# Mutating a minibinder against a bacterial pyrimidine/purine nucleoside phosphorylase

The target was a bacterial pyrimidine/purine nucleoside phosphorylase.

Target sequence: MLTSNEYFDGNVKSIGFATHEPGAESASVGVMAPGEYTFTTGKAEEMSVISGRLRVLLPNTSAWQDFGPDAQFSVPGSSSFQVQVEVATAYLCRYLNI

Starting minibinder: SNEGLSEEELEERLRELIKEMKEKGDEEAKKAFVKIIERAIEAYKEYSKAAIKVAGEVENQEVANQLQKYASELQTRIKRLERLLKQ

Here is the predicted structure of the unmutated complex.
Amino acid sequence: MLTSNEYFDGNVKSIGFATHEPGAESASVGVMAPGEYTFTTGKAEEMSVISGRLRVLLPNTSAWQDFGPDAQFSVPGSSSFQVQVEVATAYLCRYLNI
Amino acid sequence: SNEGLSEEELEERLRELIKEMKEKGDEEAKKAFVKIIERAIEAYKEYSKAAIKVAGEVENQEVANQLQKYASELQTRIKRLERLLKQ
């Protein structure tokens, strides 16, 4: 079952679905329009960039990091992270059971 | 992930592991390993379907093209894993 989601007044759109993978029961594929966003996490997340580039400030860090295509980063659960997007960026997010 | 192995190298290492388990007669370990690969194939199919759907909804054509390319790459990975399971 694919679930359509919209965030930040439609500037971030995604399709969520169950994966039934060990350690990751769900995921989403989405696109972020240019902009600045703050995301909160319930479960820990593994973010993979498909196209474009995300400038990310991870929790407990003081420096922004750039992630381009095929790059991946993780965010702890019950936390938050900030993202700056200069070009429309497609991503895969896996929601982890850790 | 780019952890220093190409898809071809990973496929060869997986093929060798399956062969070793088969030769040692460890059917329970082989069954568990095959199930992990089957679940990865299923997940890749779902990622591909979602990418195609998002590609049809975005206005930016370059992003849509990259999502279509991503889905195509996943289908190639699925075929390689399916071939591996037929051994």

All structures and changes in binding described here were predicted by computation, and none was measured.

## Design 1: K53E

K53E was predicted to leave binding about the same. It reversed a charge on binder helix 2, but neither version could be placed reliably on the target, so there were no contacts to compare. The starting design remained the parent sequence.

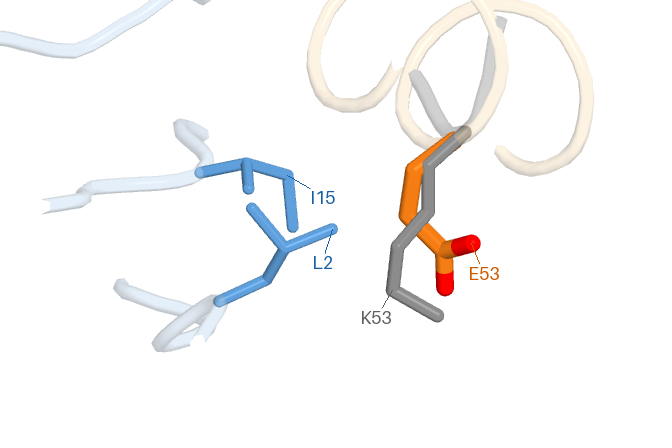
K53E is shown with the old side chain in gray, the new one in orange, and target Leu2 and Ile15 in blue. Here and below, any dashes link polar atoms that lie close in one sampled model; the text follows the consensus of the predictions, so the two can differ.

## Design 2: R39E, E46M and K53E

Together, R39E, E46M and K53E were predicted to strengthen binding. The binder now took up a defined position, with Met46 against target Phe17, Glu53 against target Ile15, and Glu39 grazing target His20 and Pro22. Methionine plausibly suited the aromatic ring better than a charged glutamate had. K53E alone had not been enough, but the credit could not be divided further. All three mutations entered the parent sequence.

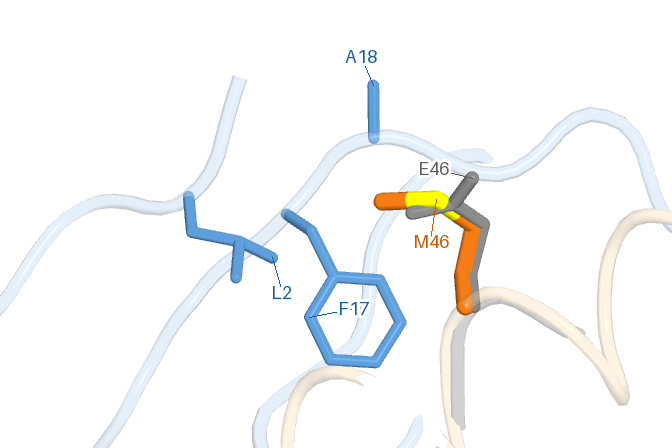
E46M is shown with target Leu2, Phe17 and Ala18.

## Design 3: A43N

With A43N, the modelled interaction got weaker. Ala43, on binder helix 2, had rested against Glu21 in a target loop. Asparagine kept that contact, reached target His20 and hydrogen-bonded to its backbone. The added contacts did not explain the loss, and the parent sequence kept alanine.

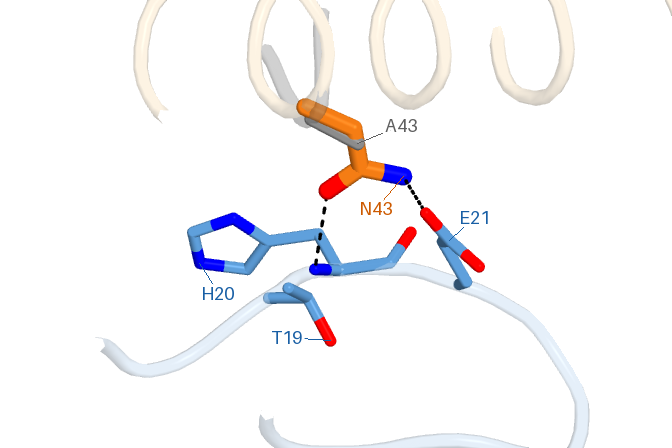
A43N appears beside target Thr19, His20 and Glu21.

## Design 4: L67A

L67A came out far behind in the prediction and was dropped. Leu67, on binder helix 3, had lain against Ala90 in a target strand, and without it the binder had no dependable placement. Alanine was probably too short to maintain this hydrophobic contact.

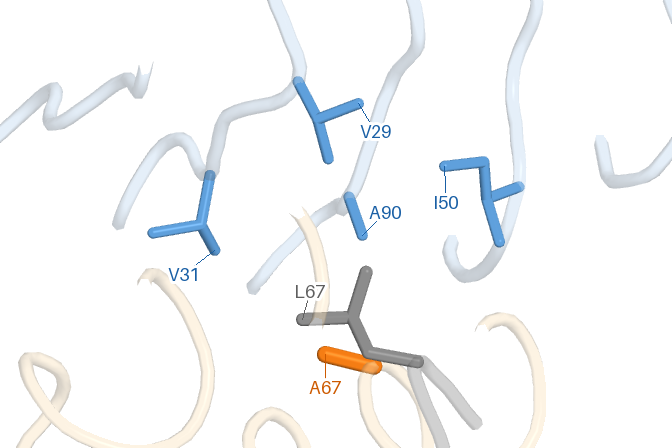
L67A is drawn with target Val29, Val31, Ile50 and Ala90.

## Design 5: A43L and V54A

The pair A43L and V54A was expected to hurt badly. Binder Ala43 had touched target Glu21, while binder Val54 had covered target Ile15, Val29 and Val31. The variant yielded no trustworthy complex and was set aside. Crowding at the loop or underfilling of the hydrophobic patch could each have been responsible.

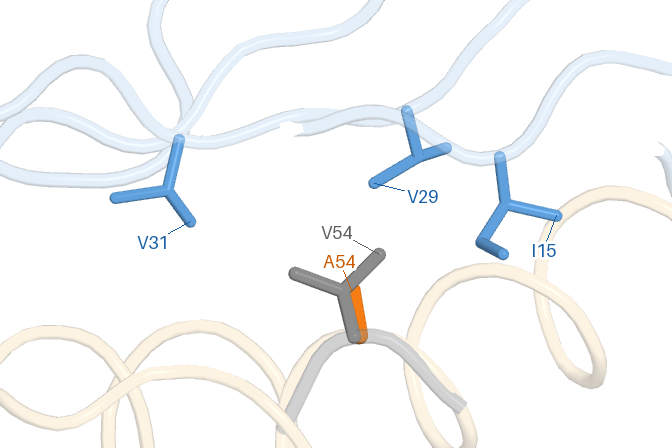
V54A is laid onto the parent's pose beside target Ile15, Val29 and Val31.

## Design 6: A43D

A43D was predicted to be harmless, with no clear gain. Where alanine had met only target Glu21, aspartate contacted target Thr19 and hydrogen-bonded to the backbone and side chain of target His20. Binder Met46 also reached target Leu2. However, the new negative charge sat close to that of Glu21, and repulsion may have cancelled the benefit. The parent sequence was unchanged.

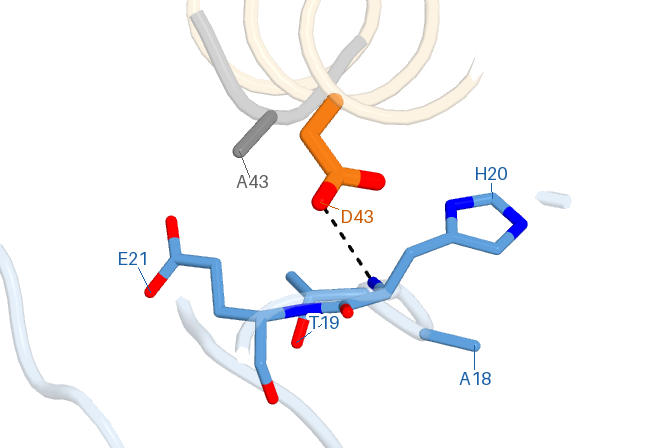
A43D is shown with target Ala18, Thr19, His20 and Glu21.

## Design 7: Y47R, A50E and E53K

Y47R, A50E and E53K were together predicted to weaken binding greatly. Binder Tyr47 had leaned on target Phe17 and Leu92 and hydrogen-bonded to target Glu21. Binder Ala50 had nestled among target Ile15, Phe17 and Val29, with binder Glu53 also touching Ile15. The variant lost its defined position, perhaps because charges at 47 and 50 were costly to bury against nonpolar side chains. None of the mutations was kept.

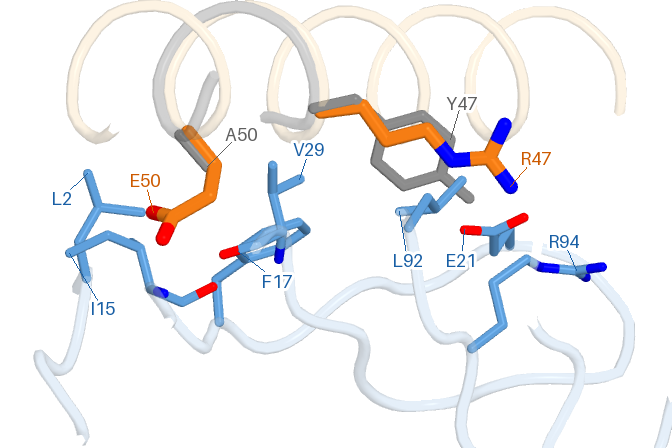
Y47R and A50E are overlaid on the parent's pose near target Ile15, Phe17, Glu21, Val29 and Leu92.

## Design 8: E39A and Q66F

The modelled interaction got much weaker with E39A and Q66F, and both were discarded. Binder Glu39 had only brushed target His20 and Pro22, and binder Gln66 had sat against target Ser51. The variant could not be placed with certainty. A bulky ring may have fitted poorly beside the small, polar serine, though neither mutation was tested alone.

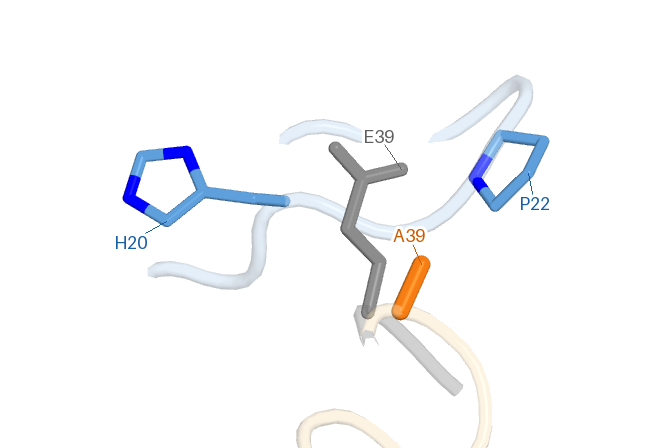
E39A is laid onto the parent's pose beside target His20 and Pro22.

## Design 9: A50L, V58I and Y70F

Combining A50L, V58I and Y70F was predicted to be very harmful. Binder Ala50 had fitted against target Ile15, Phe17 and Val29, binder Val58 against target Val31, and binder Tyr70 against target Ile50. No reliable arrangement survived, although every replacement was hydrophobic. Extra bulk at 50 or 58 may have held the surfaces apart, and the lost tyrosine hydroxyl could also have mattered. The parent sequence stood.

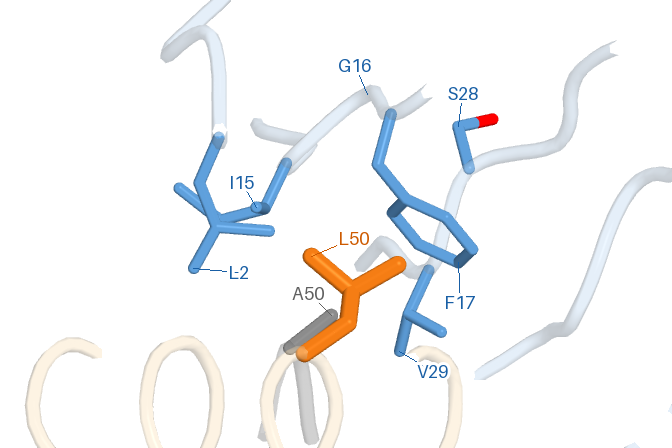
A50L is overlaid on the parent's pose near target Ile15, Phe17 and Val29.

## Design 10: K49R, A51L and L67F

The design carrying K49R, A51L and L67F fell far behind in the prediction and was not retained. Binder Lys49 had contacted target Leu2, binder Ala51 had skimmed target Val29, and binder Leu67 had met target Ala90. With all three enlarged, the binder's position became uncertain. Overcrowding was a plausible cause, but no single mutation could be blamed.

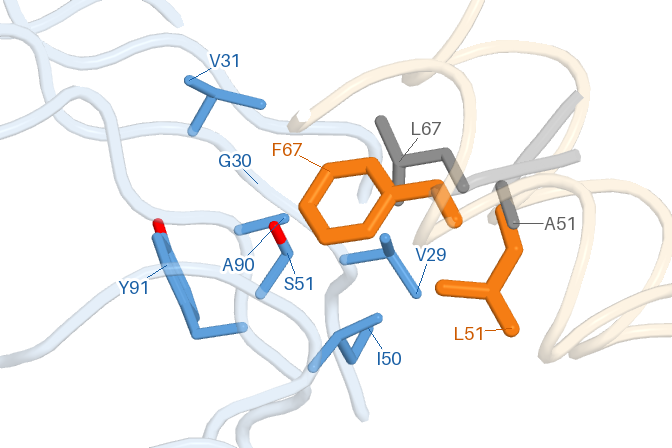
L67F and A51L are laid onto the parent's pose near target Val29, Val31, Ile50 and Ala90.

## Design 11: A43I

A43I was expected to hurt binding. Isoleucine touched target Glu21 just as alanine had, so the contacts offered no explanation. Its branched side chain may have been less comfortable in the binder's helix. Alanine stayed in the parent sequence.

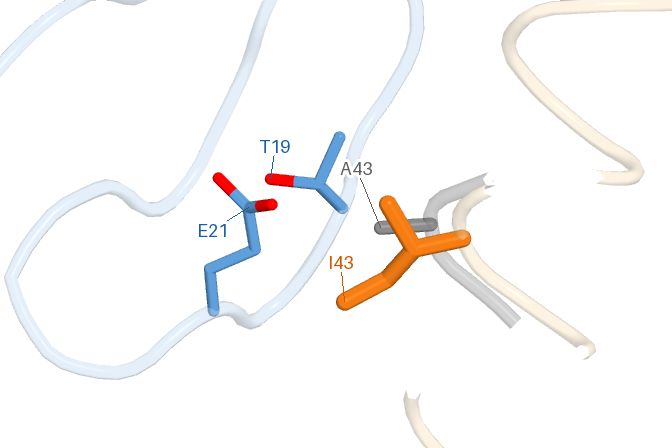
A43I appears with target Thr19 and Glu21.

## Design 12: A50M and V63I

A50M with V63I was predicted to weaken binding sharply, and neither was carried forward. Binder Ala50 had faced target Ile15, Phe17 and Val29, and binder Val63 had touched target Val31 and Ala88. The variant gave no convincing complex. Every design that enlarged position 50 had now fared very poorly, suggesting a tight space, although each had included other mutations.

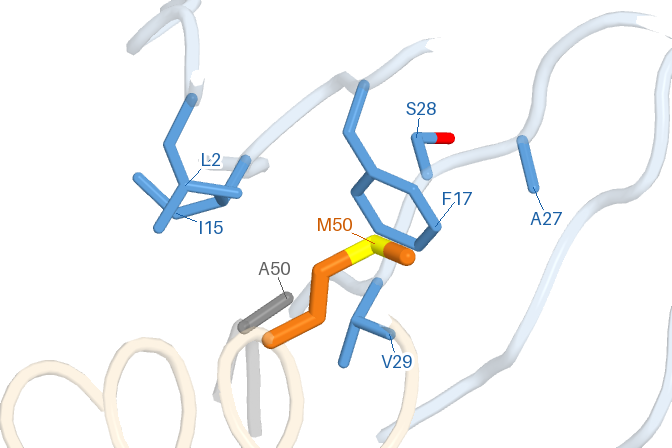
A50M is superimposed on the parent's pose with target Ile15, Phe17, Ala27 and Val29.

## Design 13: V54L

V54L made the modelled interaction much stronger. Leucine kept valine's contacts with target Ile15, Val29 and Val31 and extended to target Lys13 and Gly30. Nearby, binder Glu53 gained contact with target Leu2, and binder Glu57 formed a hydrogen bond to target Ser4. The longer side chain probably filled the hydrophobic patch more completely, and leucine also generally suits a helix better than valine. V54L joined the parent sequence.

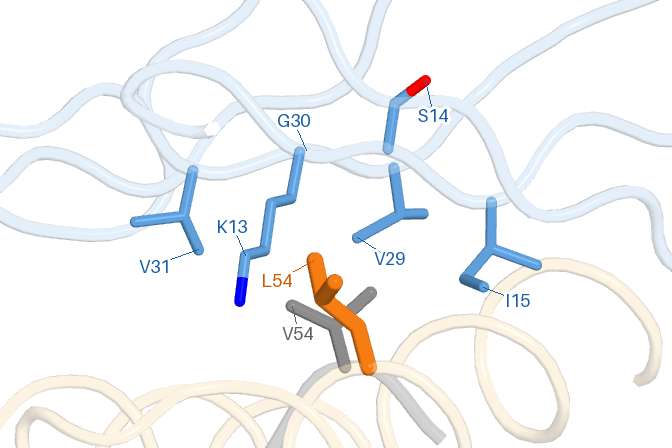
V54L is shown with target Lys13, Ile15, Val29, Gly30 and Val31.

## Design 14: I18K and F33M

I18K and F33M together came out ahead in the prediction. Neither position 18, on binder helix 1, nor position 33, on helix 2, made lasting contact with the target before or after. The contacts therefore left the gain unexplained, though an effect on the binder's own fold was possible. Both mutations were added to the parent sequence.

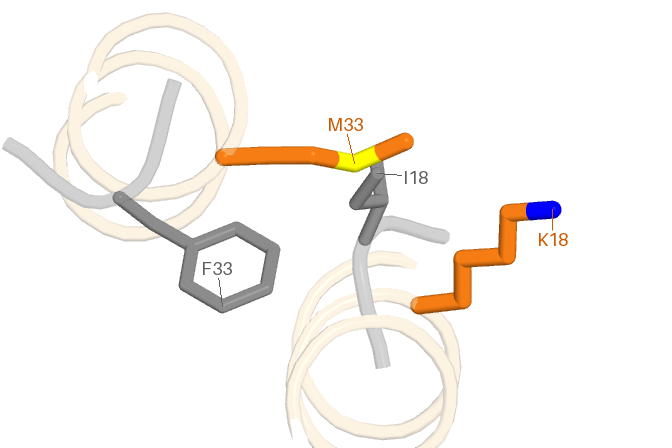
I18K and F33M are shown with the old binder laid onto the new pose and no target residue near enough to draw.

## Design 15: L54E

L54E was predicted to be severely harmful. Binder Leu54 had spanned target Lys13, Ile15, Val29, Gly30 and Val31, whereas glutamate left the binder without a settled position. Burying a charge on this mostly nonpolar surface was the likely cost. The parent sequence kept leucine.

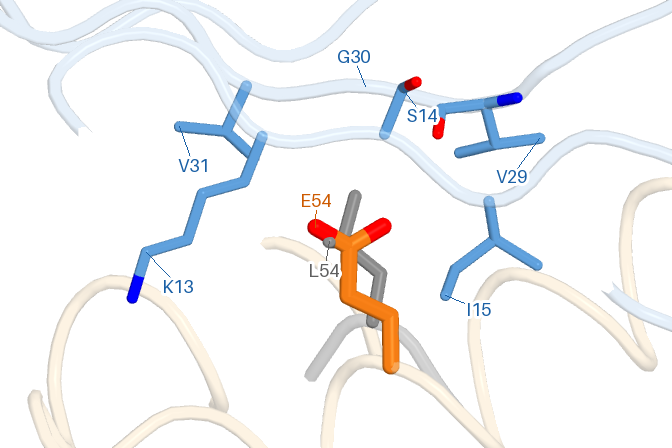
L54E is laid onto the parent's pose beside target Lys13, Ile15, Val29 and Val31.

## Design 16: Q66H

Q66H finished about level in the prediction. Histidine preserved glutamine's contact with target Ser51 and added a hydrogen bond to it. That bond may simply have replaced bonds to water, bringing little net benefit. The mutation was not adopted.

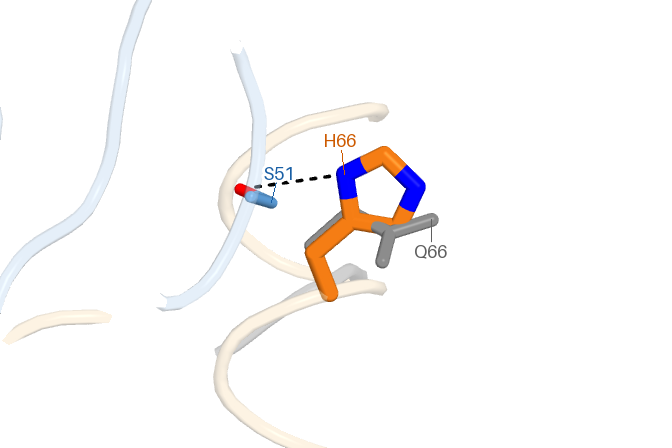
Q66H is drawn with target Ser51.

## Design 17: K49W

K49W was expected neither to help nor to hurt. Tryptophan lay against target Leu2, which lysine had scarcely reached. Fuller contact with this loop residue near the target's N-terminus apparently added little, and the parent sequence stayed as it was.

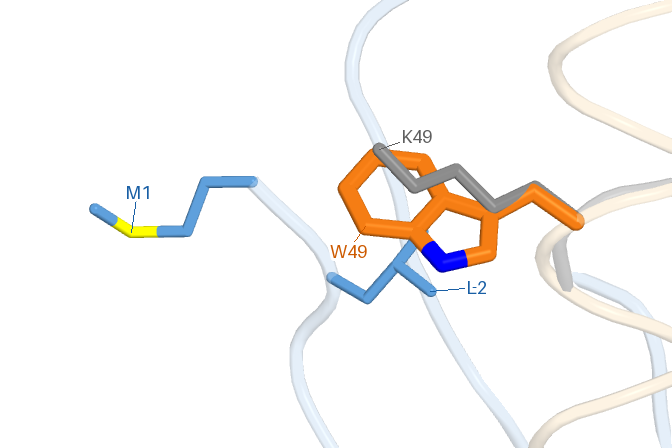
K49W appears beside target Met1 and Leu2.

## The best design and what the predictions favored

Design 14 was the best overall. It carried I18K, F33M, R39E, E46M, K53E and V54L, had a confidently modelled interface, and was predicted to bind far better than the starting design.

Final sequence: SNEGLSEEELEERLRELKKEMKEKGDEEAKKAMVKIIEEAIEAYKMYSKAAIELAGEVENQEVANQLQKYASELQTRIKRLERLLKQ

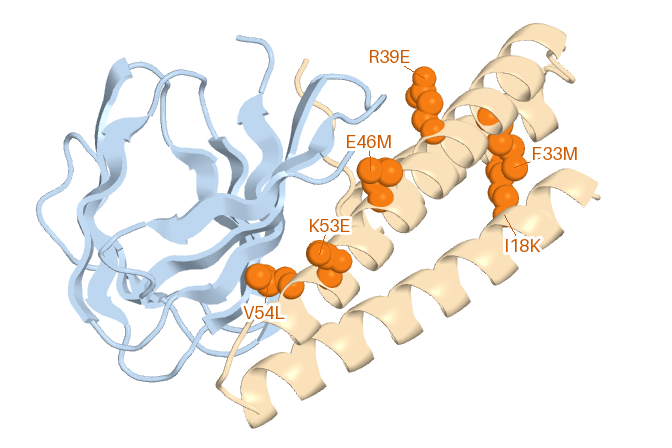
The whole final complex is shown with the target in pale blue, the binder in pale orange, and side chains that differ from the start as orange spheres.

The predictions favored a largely hydrophobic face on binder helix 2, laid across target Ile15, Phe17, Val29 and Val31. The clearest preference was at binder position 54, where leucine far outperformed both valine and glutamate. Alongside it sat a small Ala50, a flexible nonpolar Met46 and an aromatic Tyr47 that hydrogen-bonded to target Glu21, although these were only tested in combinations. On binder helix 3, position 67 needed more bulk than alanine against target Ala90, and leucine served. Binder Val58, Val63 and Tyr70 completed the nonpolar surface.

Around that surface, the favored binder kept polar Glu39, Glu53, Glu57 and Gln66, with histidine tolerated at 66. At position 43, alanine or aspartate was preferred to asparagine or isoleucine. Added hydrogen bonds or contacts at 43, 49 and 66 brought no predicted gain. The predictions argued against putting charge into the hydrophobic face, shortening Leu67 and, less certainly, enlarging Ala50.